Q: The target is glutaredoxin, with this sequence: MIEIYGIASESHKCPACDFSVKRLEEDGIEYSIKTVLQDAKTDLGFEYKRDVIDELRRRIGQPKGSLELPKVFVNGIYIGGAKALLDYLDS

The starting binder is this nanobody: AVQLQASGGGFVQPGGSLRLSCAASGFTSSDVYIGWFRQAPGKEREFVSYIRIIYGRTYYEDSVKGRFTISRDNSKNTVYLQMNSLRAEDTATYYCAAFELDSEYDILRQYWGQGTQVTVSS

Co-folded model of the target and the binder:
């Protein structure tokens, strides 16, 4: 089971997230995605999903600092980001 | 700066063959995917094929499996798409694309070349 924390929004793009998801879909691999932001009527056009961000920080042990996306888990184990996922799939 | 130069497009009858070339340069990482997407007028750009250069692993969209073959030369910076048994629905502008993996930040950068036209018609 592959879990991705990333961005699944029309107004704000994450190319690494998009490539990762596209690759999983091409290989027919089941995955889930949780977005850290969503489209909203704000000056920025989005709002952060703080519950998702807090959950991610707990799961990777990073309570502060910037979060590079995506963050990927395989069978509940944190493996890294887009390169880690692609290495896992191509191994 | 990364440069992607696509060539080899043309006009061909159904059942015919073409070979596209993509000359790529300027990457700062040795770990890249290089491949092909296509776009017909009025349609979204769609995945065709790519190869992960360091592993030589290839990937194909289902409708082209068995007809198209992606490969690279031994110098590592030119990628080929051999297109056999061409059909009218293969008509599109074909774009070379690259996805560069940066291990320091675990991120991906994308690059797009200019398109080359493939037209399959009797």
């Amino acid at each position: 089971m592959i879990e991705i924390y990333g961005i699944a929004s029309e107004s704000h793009k994450c190319p690494a997230c998009d490539f990762s998801v596209k690759r999983l879909e091409e290989d027919g691999i089941e995955y889930s995605i949780k977005t850290v932001l969503q489209d909203a009527k704000t000056d920025l056009g989005f709002e952060y999903k703080r519950d998702v961000i807090d959950e991610l920080r707990r799961r990777i042990g990073q309570p502060k600092g910037s979060l590079e996306l995506p963050k990927v888990f395989v069978n509940g184990i944190y493996i890294g980001g887009a390169k880690a996922l692609l290495d896992y799939l191509d191994s | 700066a990364v440069q992607l130069q696509a060539s080899g497009g043309g006009f061909v009858q159904p059942g015919g063959s073409l070979r596209l070339s993509c000359a790529a340069s300027g990457f700062t990482s040795s770990d890249v995917y290089i491949g092909w997407f296509r776009q017909a007028p009025g349609k979204e750009r769609e995945f065709v094929s790519y190869i992960r250069i360091i592993y030589g692993r290839t990937y194909y969209e289902d409708s082209v499996k068995g007809r198209f073959t992606i490969s690279r030369d031994n110098s590592k910076n030119t990628v080929y798409l051999q297109m056999n048994s061409l059909r009218a629905e293969d008509t599109a502008t074909y774009y070379c694309a690259a996805f560069e993996l940066d291990s320091e930040y675990d991120i991906l950068r994308q690059y797009w070349g200019q398109g080359t036209q493939v037209t399959v018609s009797s």

A: All structures and outcomes here are computed predictions, not experimental measurements.

Q: The first design changes arginine 52 to serine and arginine 57 to proline in the binder's CDR2 loop. Arg52 forms salt bridges with target Asp87 and Asp90, and Arg57 hydrogen-bonds to the Asp90 backbone. Would these edits make the binder better?

A: Probably not; it looks worse, so the starting design remains the current lead. No reliable binding arrangement emerges, plausibly because two positive charges are gone from beside an acidic patch. Proline may also strain the loop.

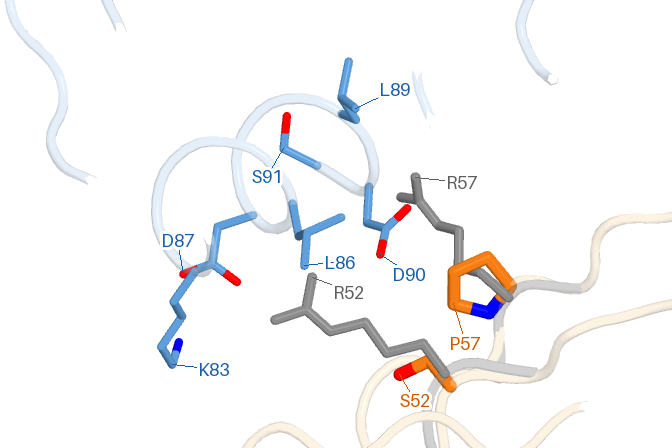
Arginine 52 to serine and arginine 57 to proline are overlaid on the earlier pose, with old side chains gray, new ones orange and target residues, including Asp87 and Asp90, blue. Here and below, any dashes link polar atoms that lie close in one sampled model; some don't hold up in repeat predictions, and the text doesn't count them.

Q: In CDR3, take phenylalanine 99 to leucine and serine 103 to glutamate. Phe99 rests against target Phe19, and Ser103 against target Lys83. True or false: this design binds less tightly than the current lead.

A: True, it is predicted to bind less tightly. Its placement is uncertain, so nothing shows glutamate pairing with Lys83. Losing the contact between aromatic rings may hurt, but either edit could be responsible.

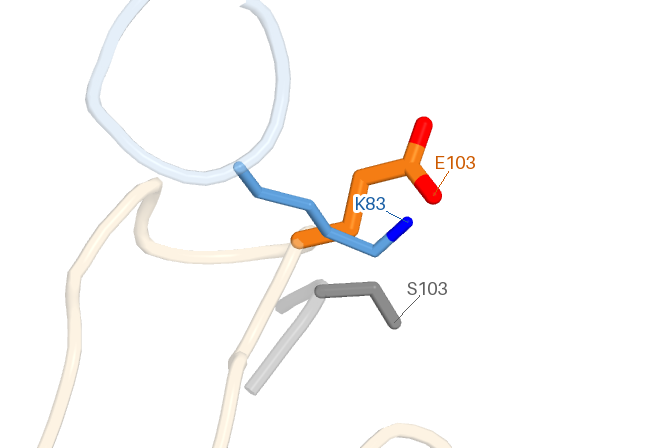
Serine 103 to glutamate is shown with target Lys83.

Q: How does binding shift, if at all, with serine 30 to aspartate and aspartate 31 to serine in CDR1, arginine 57 to lysine in CDR2, and tyrosine 105 to histidine in CDR3? Ser30 and Tyr105 have no steady contacts. Asp31 pairs with target Lys83 but lies near negative Asp87, and Arg57 meets target Asp90.

A: Predicted binding shifts upward, and all four edits enter the current lead. Lys57 forms a salt bridge with target Asp27, hydrogen-bonds to the Leu89 backbone and rests on Asp90. Asp30 and Ser31 only graze target Lys83, as His105 does Glu68. The new bridge and less repulsion near Asp87 may help, though no edit can be credited alone.

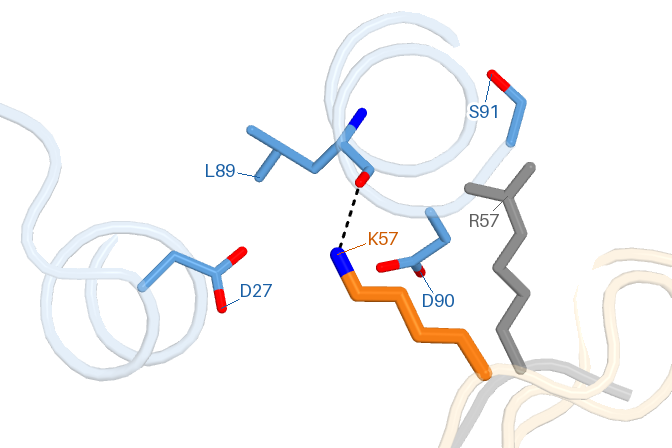
Arginine 57 to lysine is shown with target Asp27, Leu89 and Asp90.

Q: Binder Tyr33 in CDR1 lies against target Phe19, Arg23, Leu86 and Asp90, hydrogen-bonding to the last. Would changing tyrosine 33 to tryptophan improve the binder?

A: Probably, yes, and this becomes the current lead. Trp33 keeps the hydrogen bond and the packing against Phe19, Arg23 and Leu86, while binder Tyr50 gains a hydrogen bond to Arg23. The larger ring likely covers the hydrophobic patch better while still offering a hydrogen-bond donor.

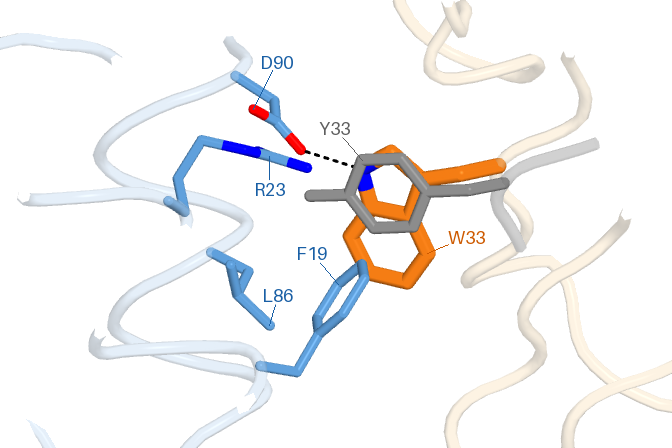
Tyrosine 33 to tryptophan is shown with target Phe19, Arg23, Leu86 and Asp90.

Q: Tyr50 in CDR2 leans on target Phe19 and Arg23 and hydrogen-bonds to Arg23 and Glu26. True or false: changing tyrosine 50 to glutamate loosens binding relative to the current lead.

A: True, predicted binding is far weaker, with no dependable pose. Glutamate gives up the ring's packing surface and probably repels Glu26.

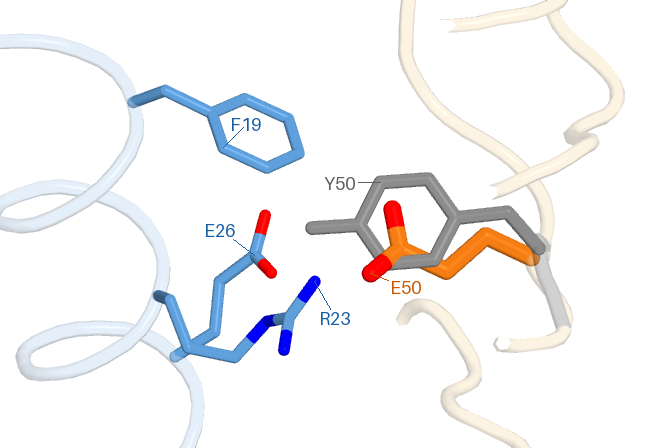
Tyrosine 50 to glutamate is overlaid on the earlier pose beside target Phe19, Arg23 and Glu26.

Q: Consider tryptophan 33 to tyrosine, tyrosine 55 to arginine, phenylalanine 99 to aspartate and histidine 105 to tyrosine. Trp33 and Phe99 share target Phe19, Tyr55 in CDR2 covers target Asp87, Asp90 and Ser91, and His105 brushes target Glu68. How does binding shift?

A: It shifts sharply downward in the prediction, leaving the contacts unclear. Placing a charged aspartate against hydrophobic Phe19 is one plausible cost among the four edits.

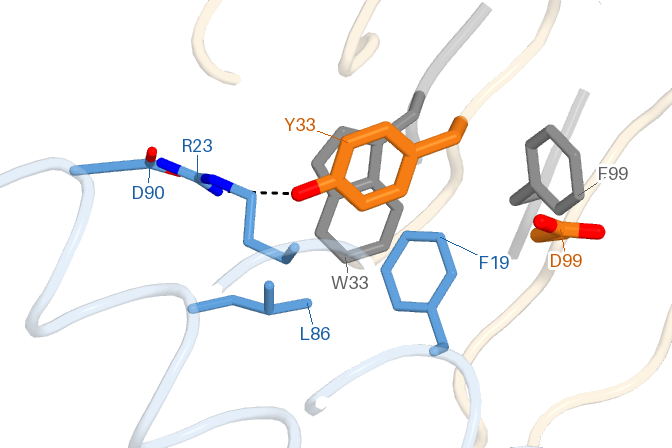
Tryptophan 33 to tyrosine and phenylalanine 99 to aspartate are shown with target Phe19, Arg23, Leu86 and Asp90.

Q: Tyr59 in CDR2 hydrogen-bonds to target Arg23 and Asp90, and Leu108 in CDR3 sits against target Pro15 and Phe19. Would tyrosine 59 to histidine with leucine 108 to isoleucine make the binder better?

A: Probably not; it looks far worse and cannot be placed reliably. Histidine may be too short for those hydrogen bonds, and isoleucine's earlier branching may fit poorly.

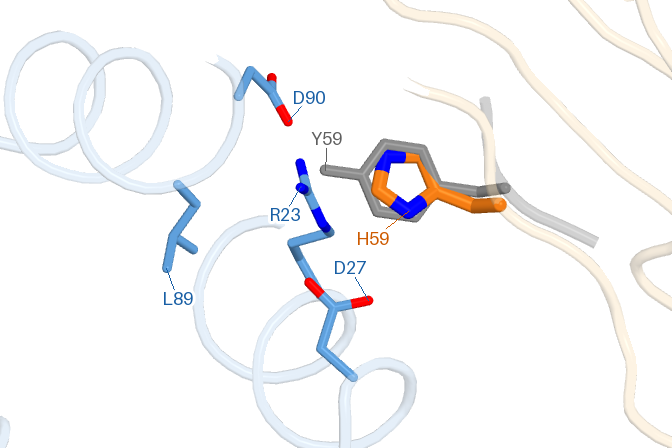
Tyrosine 59 to histidine is shown with target Arg23, Asp27, Leu89 and Asp90.

Q: Now take tyrosine 55 to serine alone, where the binder's ring covers target Asp87, Asp90 and Ser91. True or false: this binds less tightly than the current lead.

A: True, it is expected to bind far less tightly, and no clear pose emerges. Serine retains a hydroxyl, which suggests that the ring's bulk and reach are what matter.

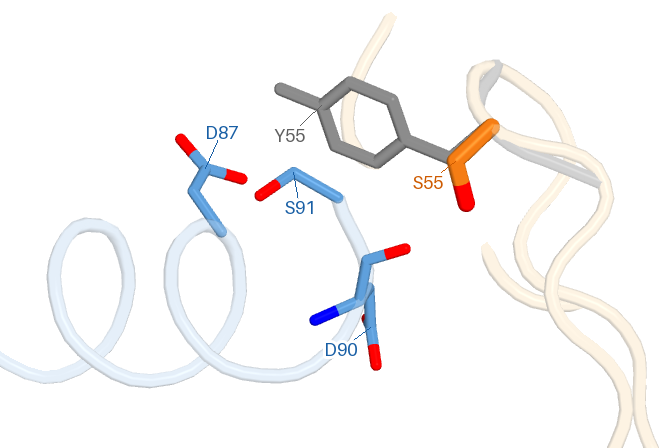
Tyrosine 55 to serine is overlaid on the earlier pose beside target Asp87, Asp90 and Ser91.

Q: Suppose tyrosine 55 to serine comes with tryptophan 33 to tyrosine, lysine 57 to arginine and histidine 105 to tyrosine. On the target, Trp33 covers Phe19 and Leu86, Lys57 contacts Leu89 and Asp90, and His105 skims Glu68. Which way does binding move?

A: Computed binding falls far below the current lead's, with no trustworthy contacts. The serine edit causes a large drop by itself, so this says little about the three restored starting residues.

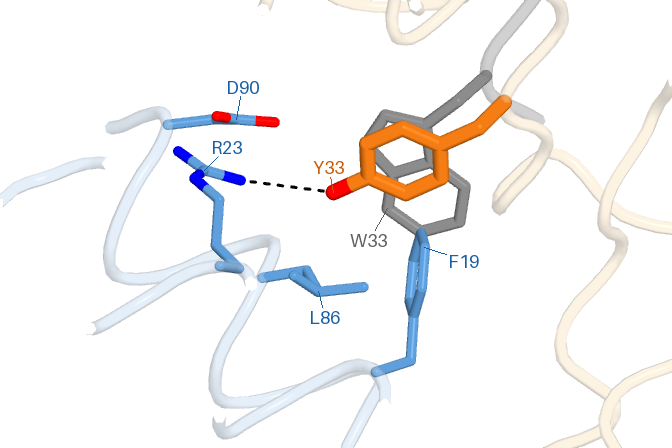
Tryptophan 33 to tyrosine is shown with target Phe19, Arg23, Leu86 and Asp90.

Q: Binder Trp33 and Tyr50 both press against target Phe19 and Arg23. Would tryptophan 33 to histidine with tyrosine 50 to glutamine help?

A: Probably not; it looks much worse, and its position is unresolved. Both replacements can form hydrogen bonds, but these smaller, more polar side chains likely supply too little packing.

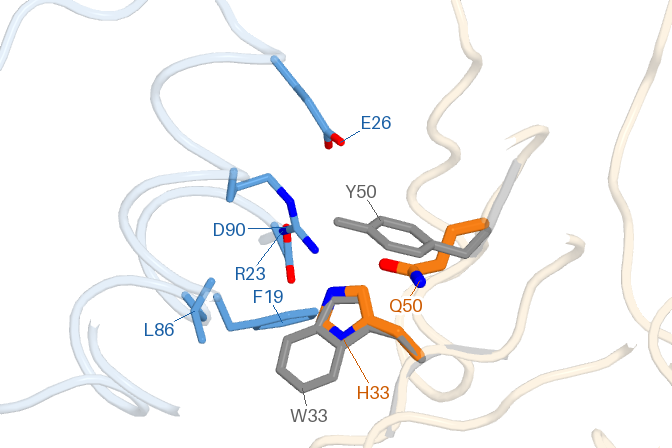
Tryptophan 33 to histidine and tyrosine 50 to glutamine are overlaid on the earlier pose near target Phe19, Arg23, Glu26 and Leu86.

Q: Binder Arg52 bridges to target Asp87 and Asp90, and Phe99 meets target Phe19. True or false: arginine 52 to serine with phenylalanine 99 to leucine weakens binding.

A: True, modelled binding is far weaker, without a convincing pose. Lost salt bridges and lost aromatic contact could both contribute. Each edit also appears in an earlier weaker design, but neither appears alone.

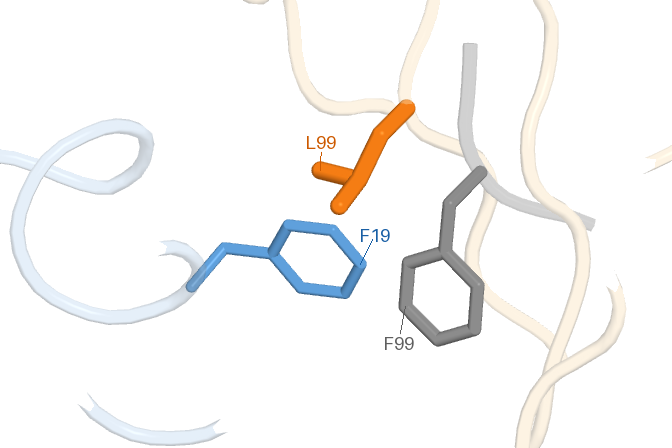
Phenylalanine 99 to leucine is shown with target Phe19.

Q: In CDR3, Phe99 touches target Phe19, while Arg109 has no steady target partner. Can you tell me how binding shifts with phenylalanine 99 to tyrosine and arginine 109 to tyrosine?

A: It is predicted to shift upward, and both edits join the current lead. Tyr99 still meets Phe19, and Tyr109 makes no steady contact. Binder Lys57 regains its bridge to target Asp27, absent in the preceding lead, while binder Asp106 stops packing against target Gly81. Keeping a ring at 99 seems compatible with this site, but the contacts don't clearly explain the gain.

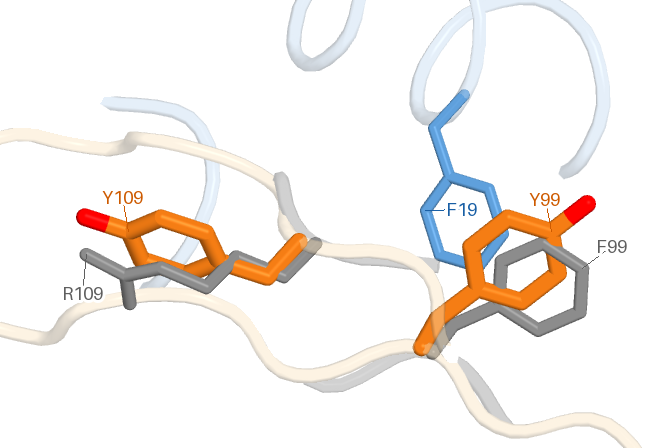
Phenylalanine 99 to tyrosine and arginine 109 to tyrosine are shown with target Phe19.

Q: Ser31 in CDR1 grazes target Lys83, and Asp106 in CDR3 hydrogen-bonds to the backbone of target Ala82 and Lys83. Would serine 31 to aspartate with aspartate 106 to lysine improve things?

A: Probably not; it looks far worse, with no settled placement. Aspartate can accept hydrogen bonds from backbone amides at the start of a helix, whereas lysine cannot and may repel Lys83. That makes 106 the likelier cause, though it is not isolated.

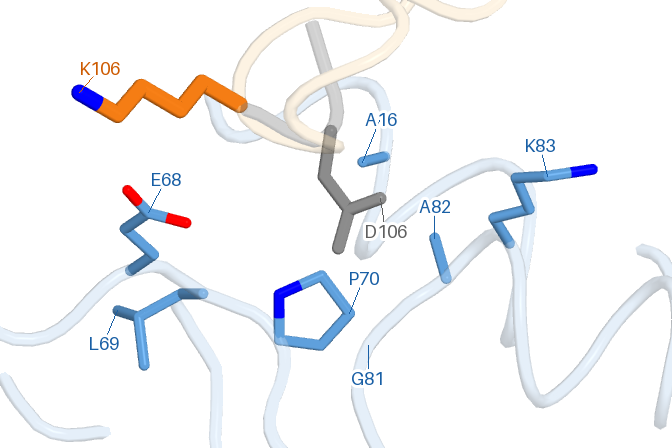
Aspartate 106 to lysine is shown with target residues including Gly81, Ala82 and Lys83.

Q: Binder Tyr50 now rests on target Phe19 and Arg23, hydrogen-bonding to the latter, and Ser103 rests on target Lys83. True or false: tyrosine 50 to tryptophan with serine 103 to glycine binds less tightly than the current lead.

A: False; it is predicted to bind more tightly and becomes the current lead. Trp50 lies against target Arg23 and Glu26 and hydrogen-bonds to Glu26, while Gly103 hardly reaches Lys83. Binder Asp106 recovers its packing with target Gly81, though Tyr59 loses its Arg23 packing and its hydrogen bond to target Asp90. A larger ring with a donor may suit position 50, or glycine may let CDR3 settle better.

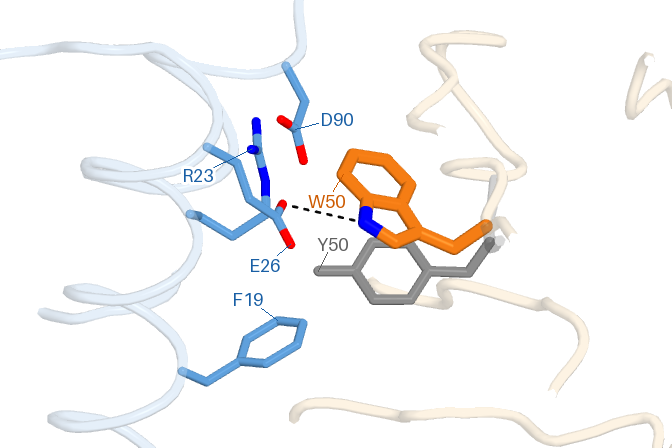
Tyrosine 50 to tryptophan is shown with target Phe19, Arg23, Glu26 and Asp90.

Q: Binder Lys57 bridges to target Asp27 and contacts Leu89 and Asp90, though it sits near positive Arg23. Leu101 in CDR3 touches target Ala82 and Lys83. How does binding shift with lysine 57 to tyrosine and leucine 101 to valine?

A: Predicted binding drops steeply, and the new contacts are uncertain. Tyrosine cannot form the salt bridge, and the shorter valine may fall short of the target helix.

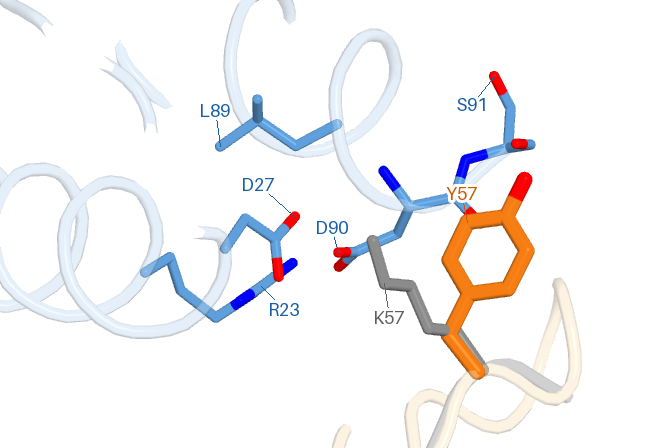
Lysine 57 to tyrosine is overlaid on the earlier pose beside target Arg23, Asp27, Leu89 and Asp90.

Q: With Lys57 making those same contacts, would lysine 57 to leucine alone make the binder better?

A: Probably not; it looks far worse and finds no reliable pose. Leucine can neither pair with target Asp27 nor donate a side-chain hydrogen bond to Leu89, which likely outweighs any relief from repulsion by Arg23.

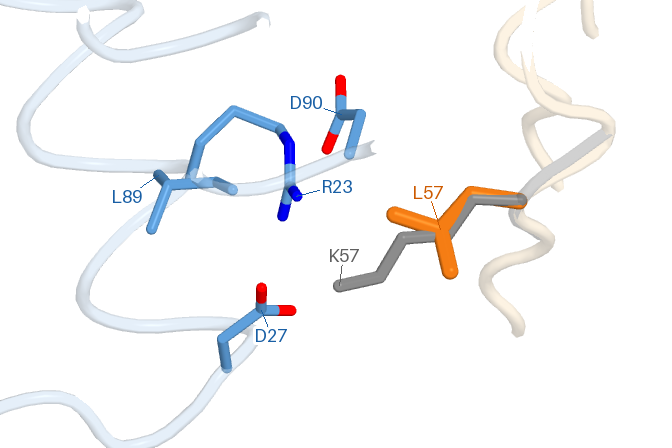
Lysine 57 to leucine is overlaid on the earlier pose beside target Arg23, Asp27, Leu89 and Asp90.

Q: Which design is best overall?

A: It is the current lead, carrying Asp30, Ser31, Trp33, Trp50, Lys57, Tyr99, Gly103, His105 and Tyr109. It is predicted to bind far better than the start, with moderate confidence in its interface. Its sequence is: AVQLQASGGGFVQPGGSLRLSCAASGFTSDSVWIGWFRQAPGKEREFVSWIRIIYGKTYYEDSVKGRFTISRDNSKNTVYLQMNSLRAEDTATYYCAAYELDGEHDILYQYWGQGTQVTVSS

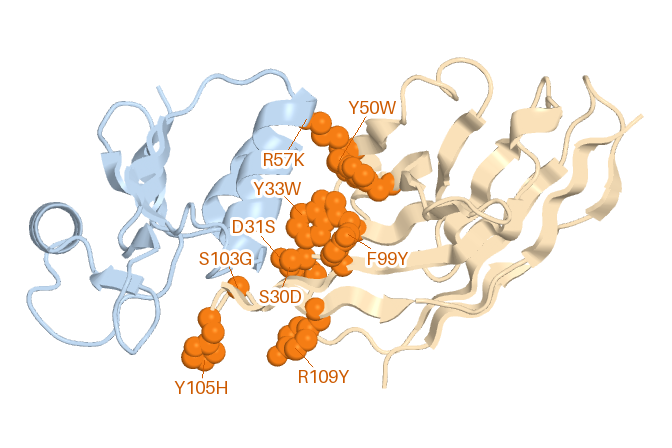
The whole final complex shows the target in pale blue and the binder in pale orange, with side chains that differ from the start as orange spheres.

Q: What does this target want from a binder?

A: The predictions favor aromatic side chains over the helical surface around target Phe19, Arg23, Glu26 and Leu86: tryptophan at binder positions 33 and 50, and a ring at 99. Of the gains, only that of Trp33 is isolated.

Around target Asp27, Asp87 and Asp90, they favor positive Arg52 and Lys57 alongside the ring of Tyr55, with single edits supporting 55 and 57. In CDR3, combined edits suggest keeping Asp106 against the backbone of target Ala82 and Lys83, and leucines at 101 and 108 for packing.

They argue against replacing the interface rings with small or charged side chains, removing the positive charges from CDR2, or reversing the charge at 106.